Biochemist: A lone cysteine sits on a helix in this site, with methionines and a phenylalanine nearby. The target is a bacterial helix-turn-helix domain-containing protein, possibly just one domain of it, and the design is an 86-residue helical minibinder.

Target: MILEEIMSGESLYLEFKRDIPDKSEKYMKTVVAFANGSGGRIVFGIEDRTHEVIGIEQESVFRVMDGITTAICDSCTPMITPIVSMASITDKIVIIVTIQVGGQRPYYITAKGKENGTYIRVSGTTRPADPFVL

Starting binder: RLKEDKKELKELLKQLKKIMKEDGLEDDEAANGVIEKAEKVLKAADDDDDDDDAEKKIKKVMKMVRAVWKAIALIRQYVEFRRMLR

In silico complex, binder last:
């Protein structure tokens, strides 16, 4: 269950974001890292340090889900097709972005190119890929 | 490049068919029309390995397939959102 996973904290397969960042690149690195790794989820509306469920404003939820979906579909090469959903946790709404493992590695942020835009997931952190991985 | 683009289009078609099945849209005429067009372009590209024309056609249909996939995903997200509001 997602609440149990929240209590366990971030991992190879799970990342928390309190807010939707102004620049999609901030979460796009983790999106491509999950696709290059074993898949994973980004949950928006959770404080990453305390694991407090903050939630997303109800009137913004659809706009945010649409924006995240569009940004991911348009920003990654090969294309990543995310599953973007919502859940109610402690009477707050969070947005869950599920990235399946990619079959056409390496995935990278299109605007940065393969060498500069490829990221991998290591023990709950997102890091640039080593050139030898490319 | 053509080889990579063909592989990407094949994967994207797989994802489109998957979301259509999950959402009960397997008989949707518009989406199937885009799928048929993309499959024809892929078949033609297999017959003609290194044609700039083939690559342009692949990229064009990829844009169409992406647009259909995004439209279905958006409808799913909207339905989920409306359910939350009840």
């Amino acid at each position: 269950m997602i609440l149990e996973e929240i209590m366990s904290g971030e991992s190879l397969y799970l990342e928390f974001k309190r807010d939707i960042p102004d620049k999609s690149e901030k979460y796009m690195k983790t999106v491509v890292a999950f696709a290059n790794g074993s898949g994973g989820r980004i949950v928006f509306g959770i404080e990453d340090r305390t694991h407090e469920v903050i939630g997303i404003e109800q009137e913004s939820v659809f706009r945010v889900m649409d924006g995240i979906t569009t940004a991911i579909c348009d920003s990654c090469t090969p294309m990543i097709t995310p599953i973007v959903s919502m859940a109610s946790i402690t009477d707050k709404i969070v947005i869950i972005v599920t990235i399946q493992v990619g079959g056409q590695r390496p995935y990278y942020i299109t605007a940065k190119g393969k060498e500069n835009g490829t990221y991998i997931r290591v023990s709950g952190t997102t890091r640039p890929a080593d050139p030898f991985v490319l | 490049r053509l080889k990579e683009d063909k592989k990407e289009l094949k994967e994207l078609l797989k994802q489109l068919k998957k979301i259509m099945k999950e959402d009960g849209l397997e008989d949707d005429e518009a989406a199937n029309g885009v799928i048929e067009k993309a499959e024809k372009v892929l078949k033609a590209a297999d017959d003609d390995d290194d044609d700039d024309d083939a690559e342009k056609k692949i990229k064009k249909v990829m844009k169409m397939v992406r647009a259909v996939w995004k439209a279905i995903a958006l409808i799913r997200q909207y339905v989920e959102f409306r359910r939350m509001l009840r």

Structural biologist: The binder meets it with its first and third helices. Every structure and binding change here comes from a model's assessment of each variant's interface, not from measurement.

Biochemist: Take Glu80Tyr with Met84Gln. Binder Glu80 touches target Ser85 and hydrogen-bonds to the Met86 backbone, while binder Met84 rests against target Met86 and Ile93. What happens to binding?

Structural biologist: Predicted binding decreases, and the model cannot place the binder reliably. Tyrosine may crowd the target strand, or glutamine may suit the greasy patch poorly; the pair leaves that open.

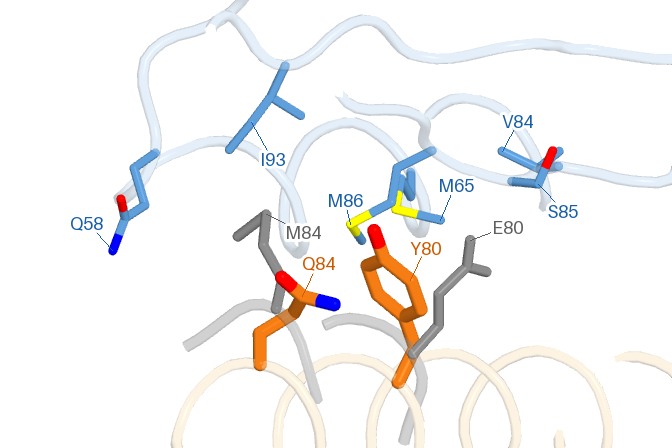
Glu80Tyr and Met84Gln overlaid on the earlier pose near target Ser85, Met86 and Ile93, with old side chains gray, new ones orange and target residues blue. In every panel, a dashed line is a polar contact in that particular model; some don't hold up in repeat predictions, and the text doesn't count them.

Biochemist: Binder Phe81 lies against target Val61, Phe62 and Met86. Does Phe81Trp reduce binding?

Structural biologist: Yes, the prediction is weaker, with no dependable pose. The larger indole probably fits this hydrophobic patch less well than a phenyl ring.

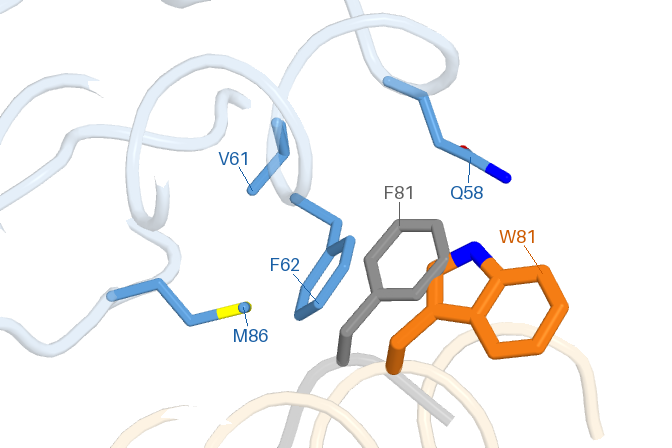
Phe81Trp overlaid on the earlier pose beside target Val61, Phe62 and Met86.

Biochemist: Next come Ala30Arg and Glu80Gln. Ala30, on the binder's second helix, has no lasting target contact, and Glu80 lies along target Ser85 and Met86. Does the pair impair binding?

Structural biologist: No, it improves predicted binding and becomes the current lead. Gln80 keeps the same contacts and Arg30 makes no steady ones, while binder Trp69 loses target Thr69. Removing a charge beside the strand could help, but neither edit is tested alone.

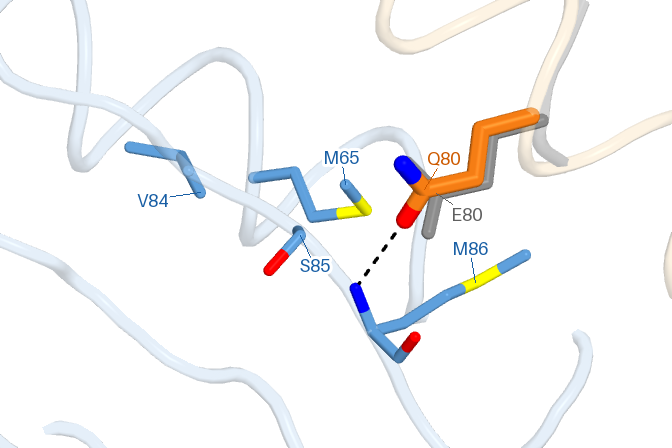
Glu80Gln beside target Met65, Val84, Ser85 and Met86.

Biochemist: Binder Arg66 touches target Met79, and binder Gln77 touches target Phe62 and Met65 and hydrogen-bonds to Thr69. Would I regret ordering Arg66Phe with Gln77Val?

Structural biologist: Probably; modelled binding gets worse and the placement becomes uncertain. Valine cannot make that side-chain hydrogen bond, though the phenylalanine could also be responsible.

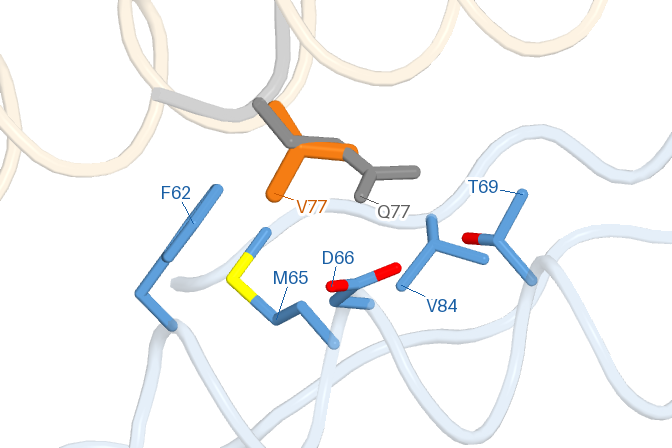
Gln77Val overlaid on the earlier pose near target Phe62, Met65, Asp66 and Thr69.

Biochemist: Binder Lys70 touches target Cys73 and forms a salt bridge with Asp74. Binder Leu74 sits against target Asp66 and Thr69. What happens with Lys70Ala and Leu74Trp?

Structural biologist: Predicted binding falls sharply, and no convincing arrangement emerges. Alanine gives up the charge pair while tryptophan adds bulk against the target helix, and either could be costly.

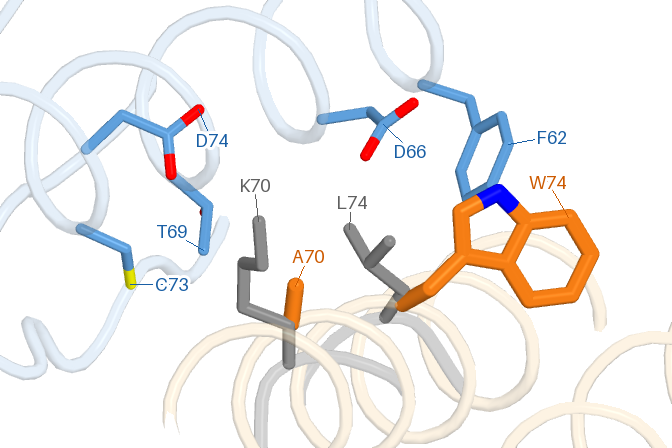
Leu74Trp and Lys70Ala near target Asp66, Thr69, Cys73 and Asp74.

Biochemist: Binder Trp69 covers target Cys73, Thr81 and Pro82. Does Trp69Ala reduce binding?

Structural biologist: No, computed binding holds, though the current lead stays. Ala69 touches target Met79 instead. Binder Glu8 and Gln80 lose hydrogen bonds to the target backbone, while Gln77 gains one. The interface seems able to adjust, so this big ring looks dispensable at this stage.

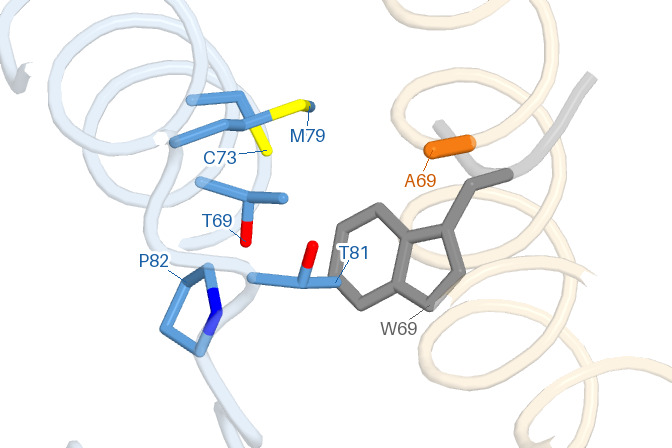
Trp69Ala near target Cys73, Met79, Thr81 and Pro82.

Biochemist: Back to binder Gln77, which touches target Phe62 and Met65 and bonds to Thr69. Does Gln77Asn impair binding?

Structural biologist: No, predicted binding improves greatly, making this the current lead. Asn77 hydrogen-bonds to target Asp66, Thr69 and the Met65 backbone. Binder Gln80 also gains contact with target Met65 and a bond to the Val84 backbone. Being a methylene shorter probably puts the amide at the right distance from these partners and lets its neighbour settle in.

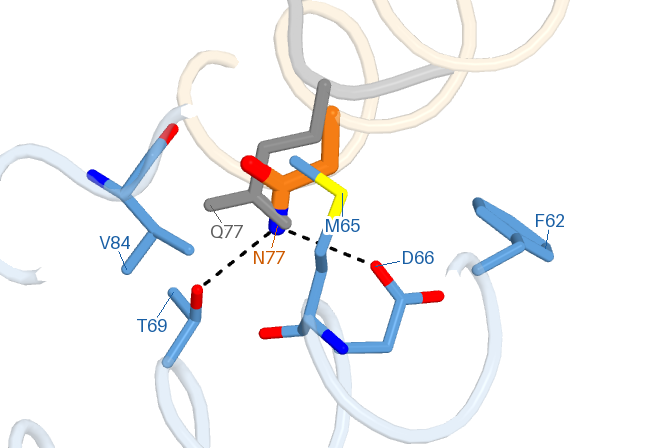
Gln77Asn among target Phe62, Met65, Asp66, Thr69 and Val84.

Biochemist: Binder Phe81 now touches target Val61 and Phe62, and binder Met84 touches target Met86. Would I regret Phe81Tyr with Met84Phe?

Structural biologist: Not really; expected binding is about the same, and neither edit is kept. Tyr81 adds target Met86 and a hydrogen bond to the Gln58 backbone, while Phe84 extends to target Ser88 and Ile93. The extra contacts bring no evident gain.

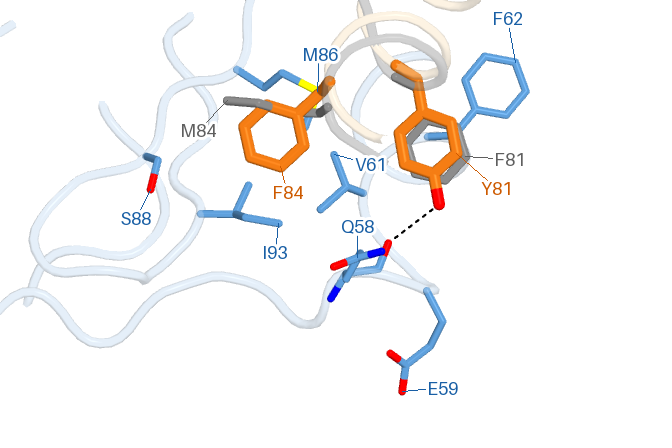
Phe81Tyr and Met84Phe near target Gln58, Val61, Phe62, Met86, Ser88 and Ile93.

Biochemist: Suppose Lys70Phe goes in alone, replacing the lysine that touches target Cys73 and pairs with Asp74. What happens?

Structural biologist: Predicted binding drops steeply, and the model finds no trustworthy pose. Neither phenylalanine nor the earlier alanine can balance the aspartate's charge, which suggests the salt bridge matters, although the ring may also fit badly.

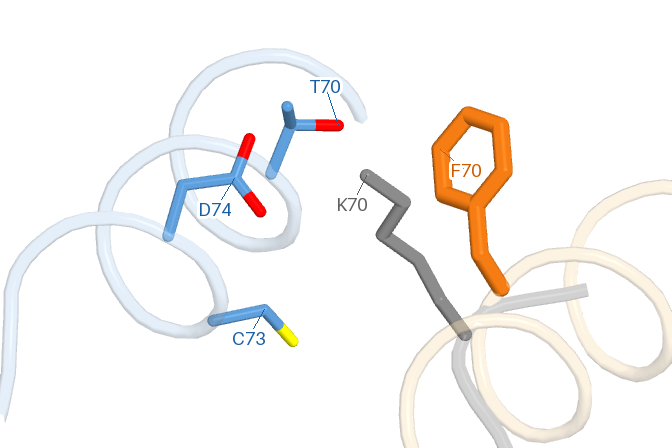
Lys70Phe overlaid on the earlier pose by target Thr70, Cys73 and Asp74.

Biochemist: Binder Tyr78 leans on target Phe62. Does Tyr78Asp reduce binding?

Structural biologist: Yes, severely, in the prediction. Asp78 still reaches Phe62, but binder Glu11, Gln15 and Gln80 lose target Gln104, Thr81 and Met65, respectively. A small carboxylate is a poor cover for an aromatic ring, and target Asp66 nearby may repel it.

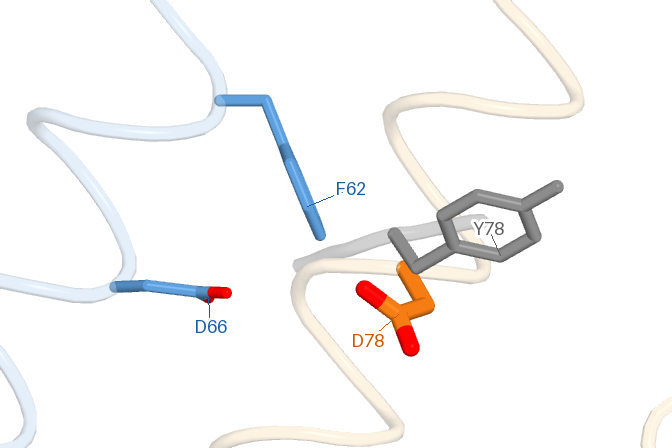
Tyr78Asp beside target Phe62 and Asp66.

Biochemist: Binder Ala73 only grazes target Thr69. Does Ala73Leu impair binding?

Structural biologist: No, modelled binding improves, and this becomes the current lead. Leu73 spans target Thr69 and Thr81. Binder Trp69 gains target Ile80 and a hydrogen bond to Thr81, although some contacts with target Pro78, Met79 and Thr81 lapse elsewhere. Leucine likely fills space that alanine leaves open between the target's helix and loop.

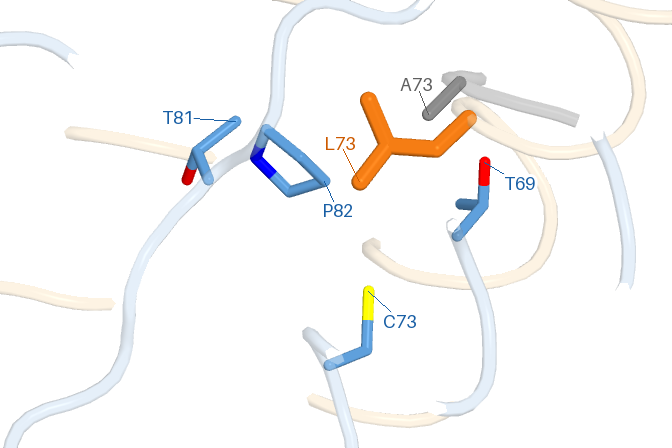
Ala73Leu near target Thr69, Cys73, Thr81 and Pro82.

Biochemist: Binder Asp51 sits in a loop without steady target contact, and Met84 now touches target Gln58, Met86 and Ile93. Would I regret Asp51Val with Met84Phe?

Structural biologist: Not really; predicted binding is essentially unchanged, so the current lead stands. Val51 also stays off the target. Phe84 trades target Gln58 for Ser88, and binder Gln80 loses target Met65.

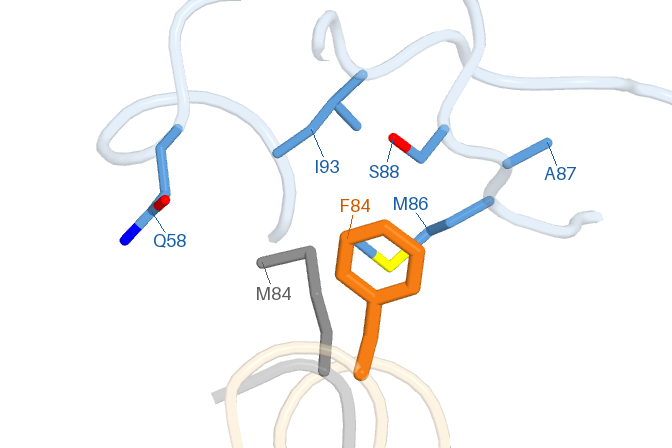
Met84Phe near target Gln58, Met86, Ser88 and Ile93.

Biochemist: And what does Met84Phe do alone, starting from those same contacts?

Structural biologist: Computed binding stays put, and the methionine remains. Phe84 keeps target Met86 and Ile93 but loses Gln58. Either hydrophobic side chain apparently covers this patch adequately.

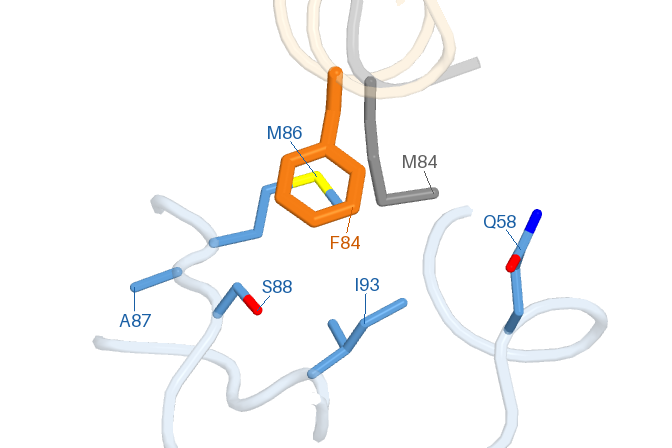
Met84Phe alone beside target Gln58, Met86 and Ile93.

Biochemist: Binder Leu73 rests on target Thr69 and Thr81. Does Leu73Thr reduce binding?

Structural biologist: Yes, the predicted loss is large. The new threonine reaches only target Thr69. Binder Trp69 loses target Ile80, and binder Arg66 and Asn77 lose hydrogen bonds to the target's Cys73 backbone and Asp66, respectively. Like alanine, threonine seems too short to bridge the gap, and its beta branch is less comfortable in a helix.

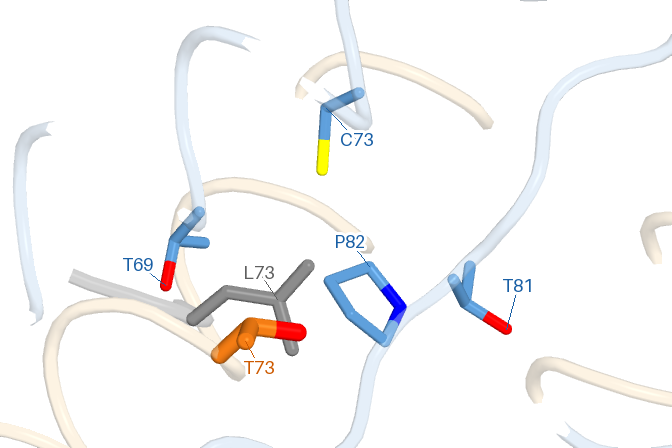
Leu73Thr near target Thr69, Cys73, Thr81 and Pro82.

Biochemist: Val34, on the binder's second helix, makes no consistent target contact, while Phe81 touches target Val61 and Phe62. Does Val34Arg with Phe81Tyr impair binding?

Structural biologist: Yes, modelled binding is impaired. Tyr81 adds target Met86 and Arg34 stays off the target, while contacts shift around target Cys73, Met79 and Thr81. Tyrosine is tolerated in the earlier pairing, so arginine may be disturbing the binder's fold, but this step cannot separate them.

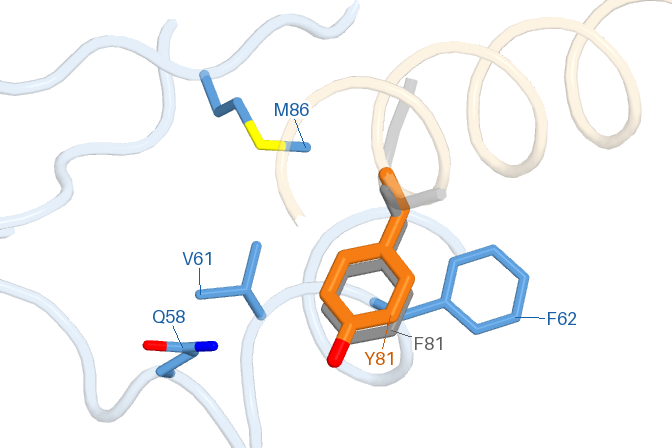
Phe81Tyr beside target Gln58, Val61, Phe62 and Met86.

Biochemist: Ile19, on the binder's first helix, just brushes target Thr81. Would I regret Ile19Thr?

Structural biologist: Probably; predicted binding gets much worse. Thr19 has no steady target contact, binder Gln15 loses its bond to target Thr81, and binder Arg66 and Trp69 let go of target Cys73. Losing so light a touch hardly explains this; isoleucine may help hold the binder's helices in position.

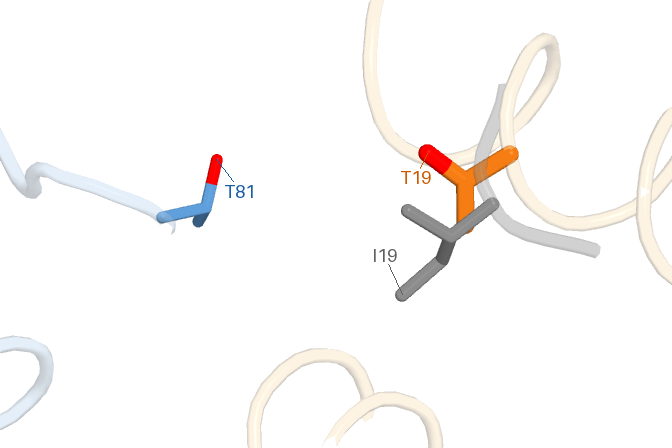
Ile19Thr near target Thr81.

Biochemist: Which design comes out best overall?

Structural biologist: The one carrying Ala30Arg, Ala73Leu, Gln77Asn and Glu80Gln. Its interface is modelled with confidence, and its predicted binding is far better than the start's.

Final binder: RLKEDKKELKELLKQLKKIMKEDGLEDDERANGVIEKAEKVLKAADDDDDDDDAEKKIKKVMKMVRAVWKAILLIRNYVQFRRMLR

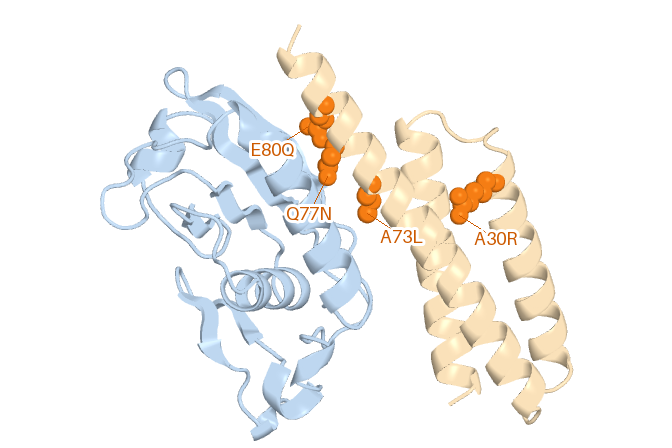
The whole final complex, with the target pale blue, the binder pale orange and side chains that differ from the start as orange spheres.

Biochemist: So what does this target want from a binder?

Structural biologist: The predictions favor a third helix that matches polar and greasy patches in turn. They favor a short amide at binder position 77 for target Asp66, Thr69 and the Met65 backbone, leucine at 73 between target Thr69 and Thr81, and lysine at 70 opposite target Asp74. Aromatics at binder 78 and 81 cover target Phe62, and methionine or phenylalanine at 84 suits target Met86 and Ile93. Glutamine at 80 fits along the strand, though its benefit is never isolated. The first helix adds contacts around target Met79, Thr81 and Gln104, with isoleucine preferred at binder 19.

The predictions argue against replacing the binder's Lys70 with a hydrophobic residue, and against aspartate at 78, tryptophan at 81 and threonine at 19 or 73. They reward side chains of the right length and chemistry more reliably than added bulk or extra contacts.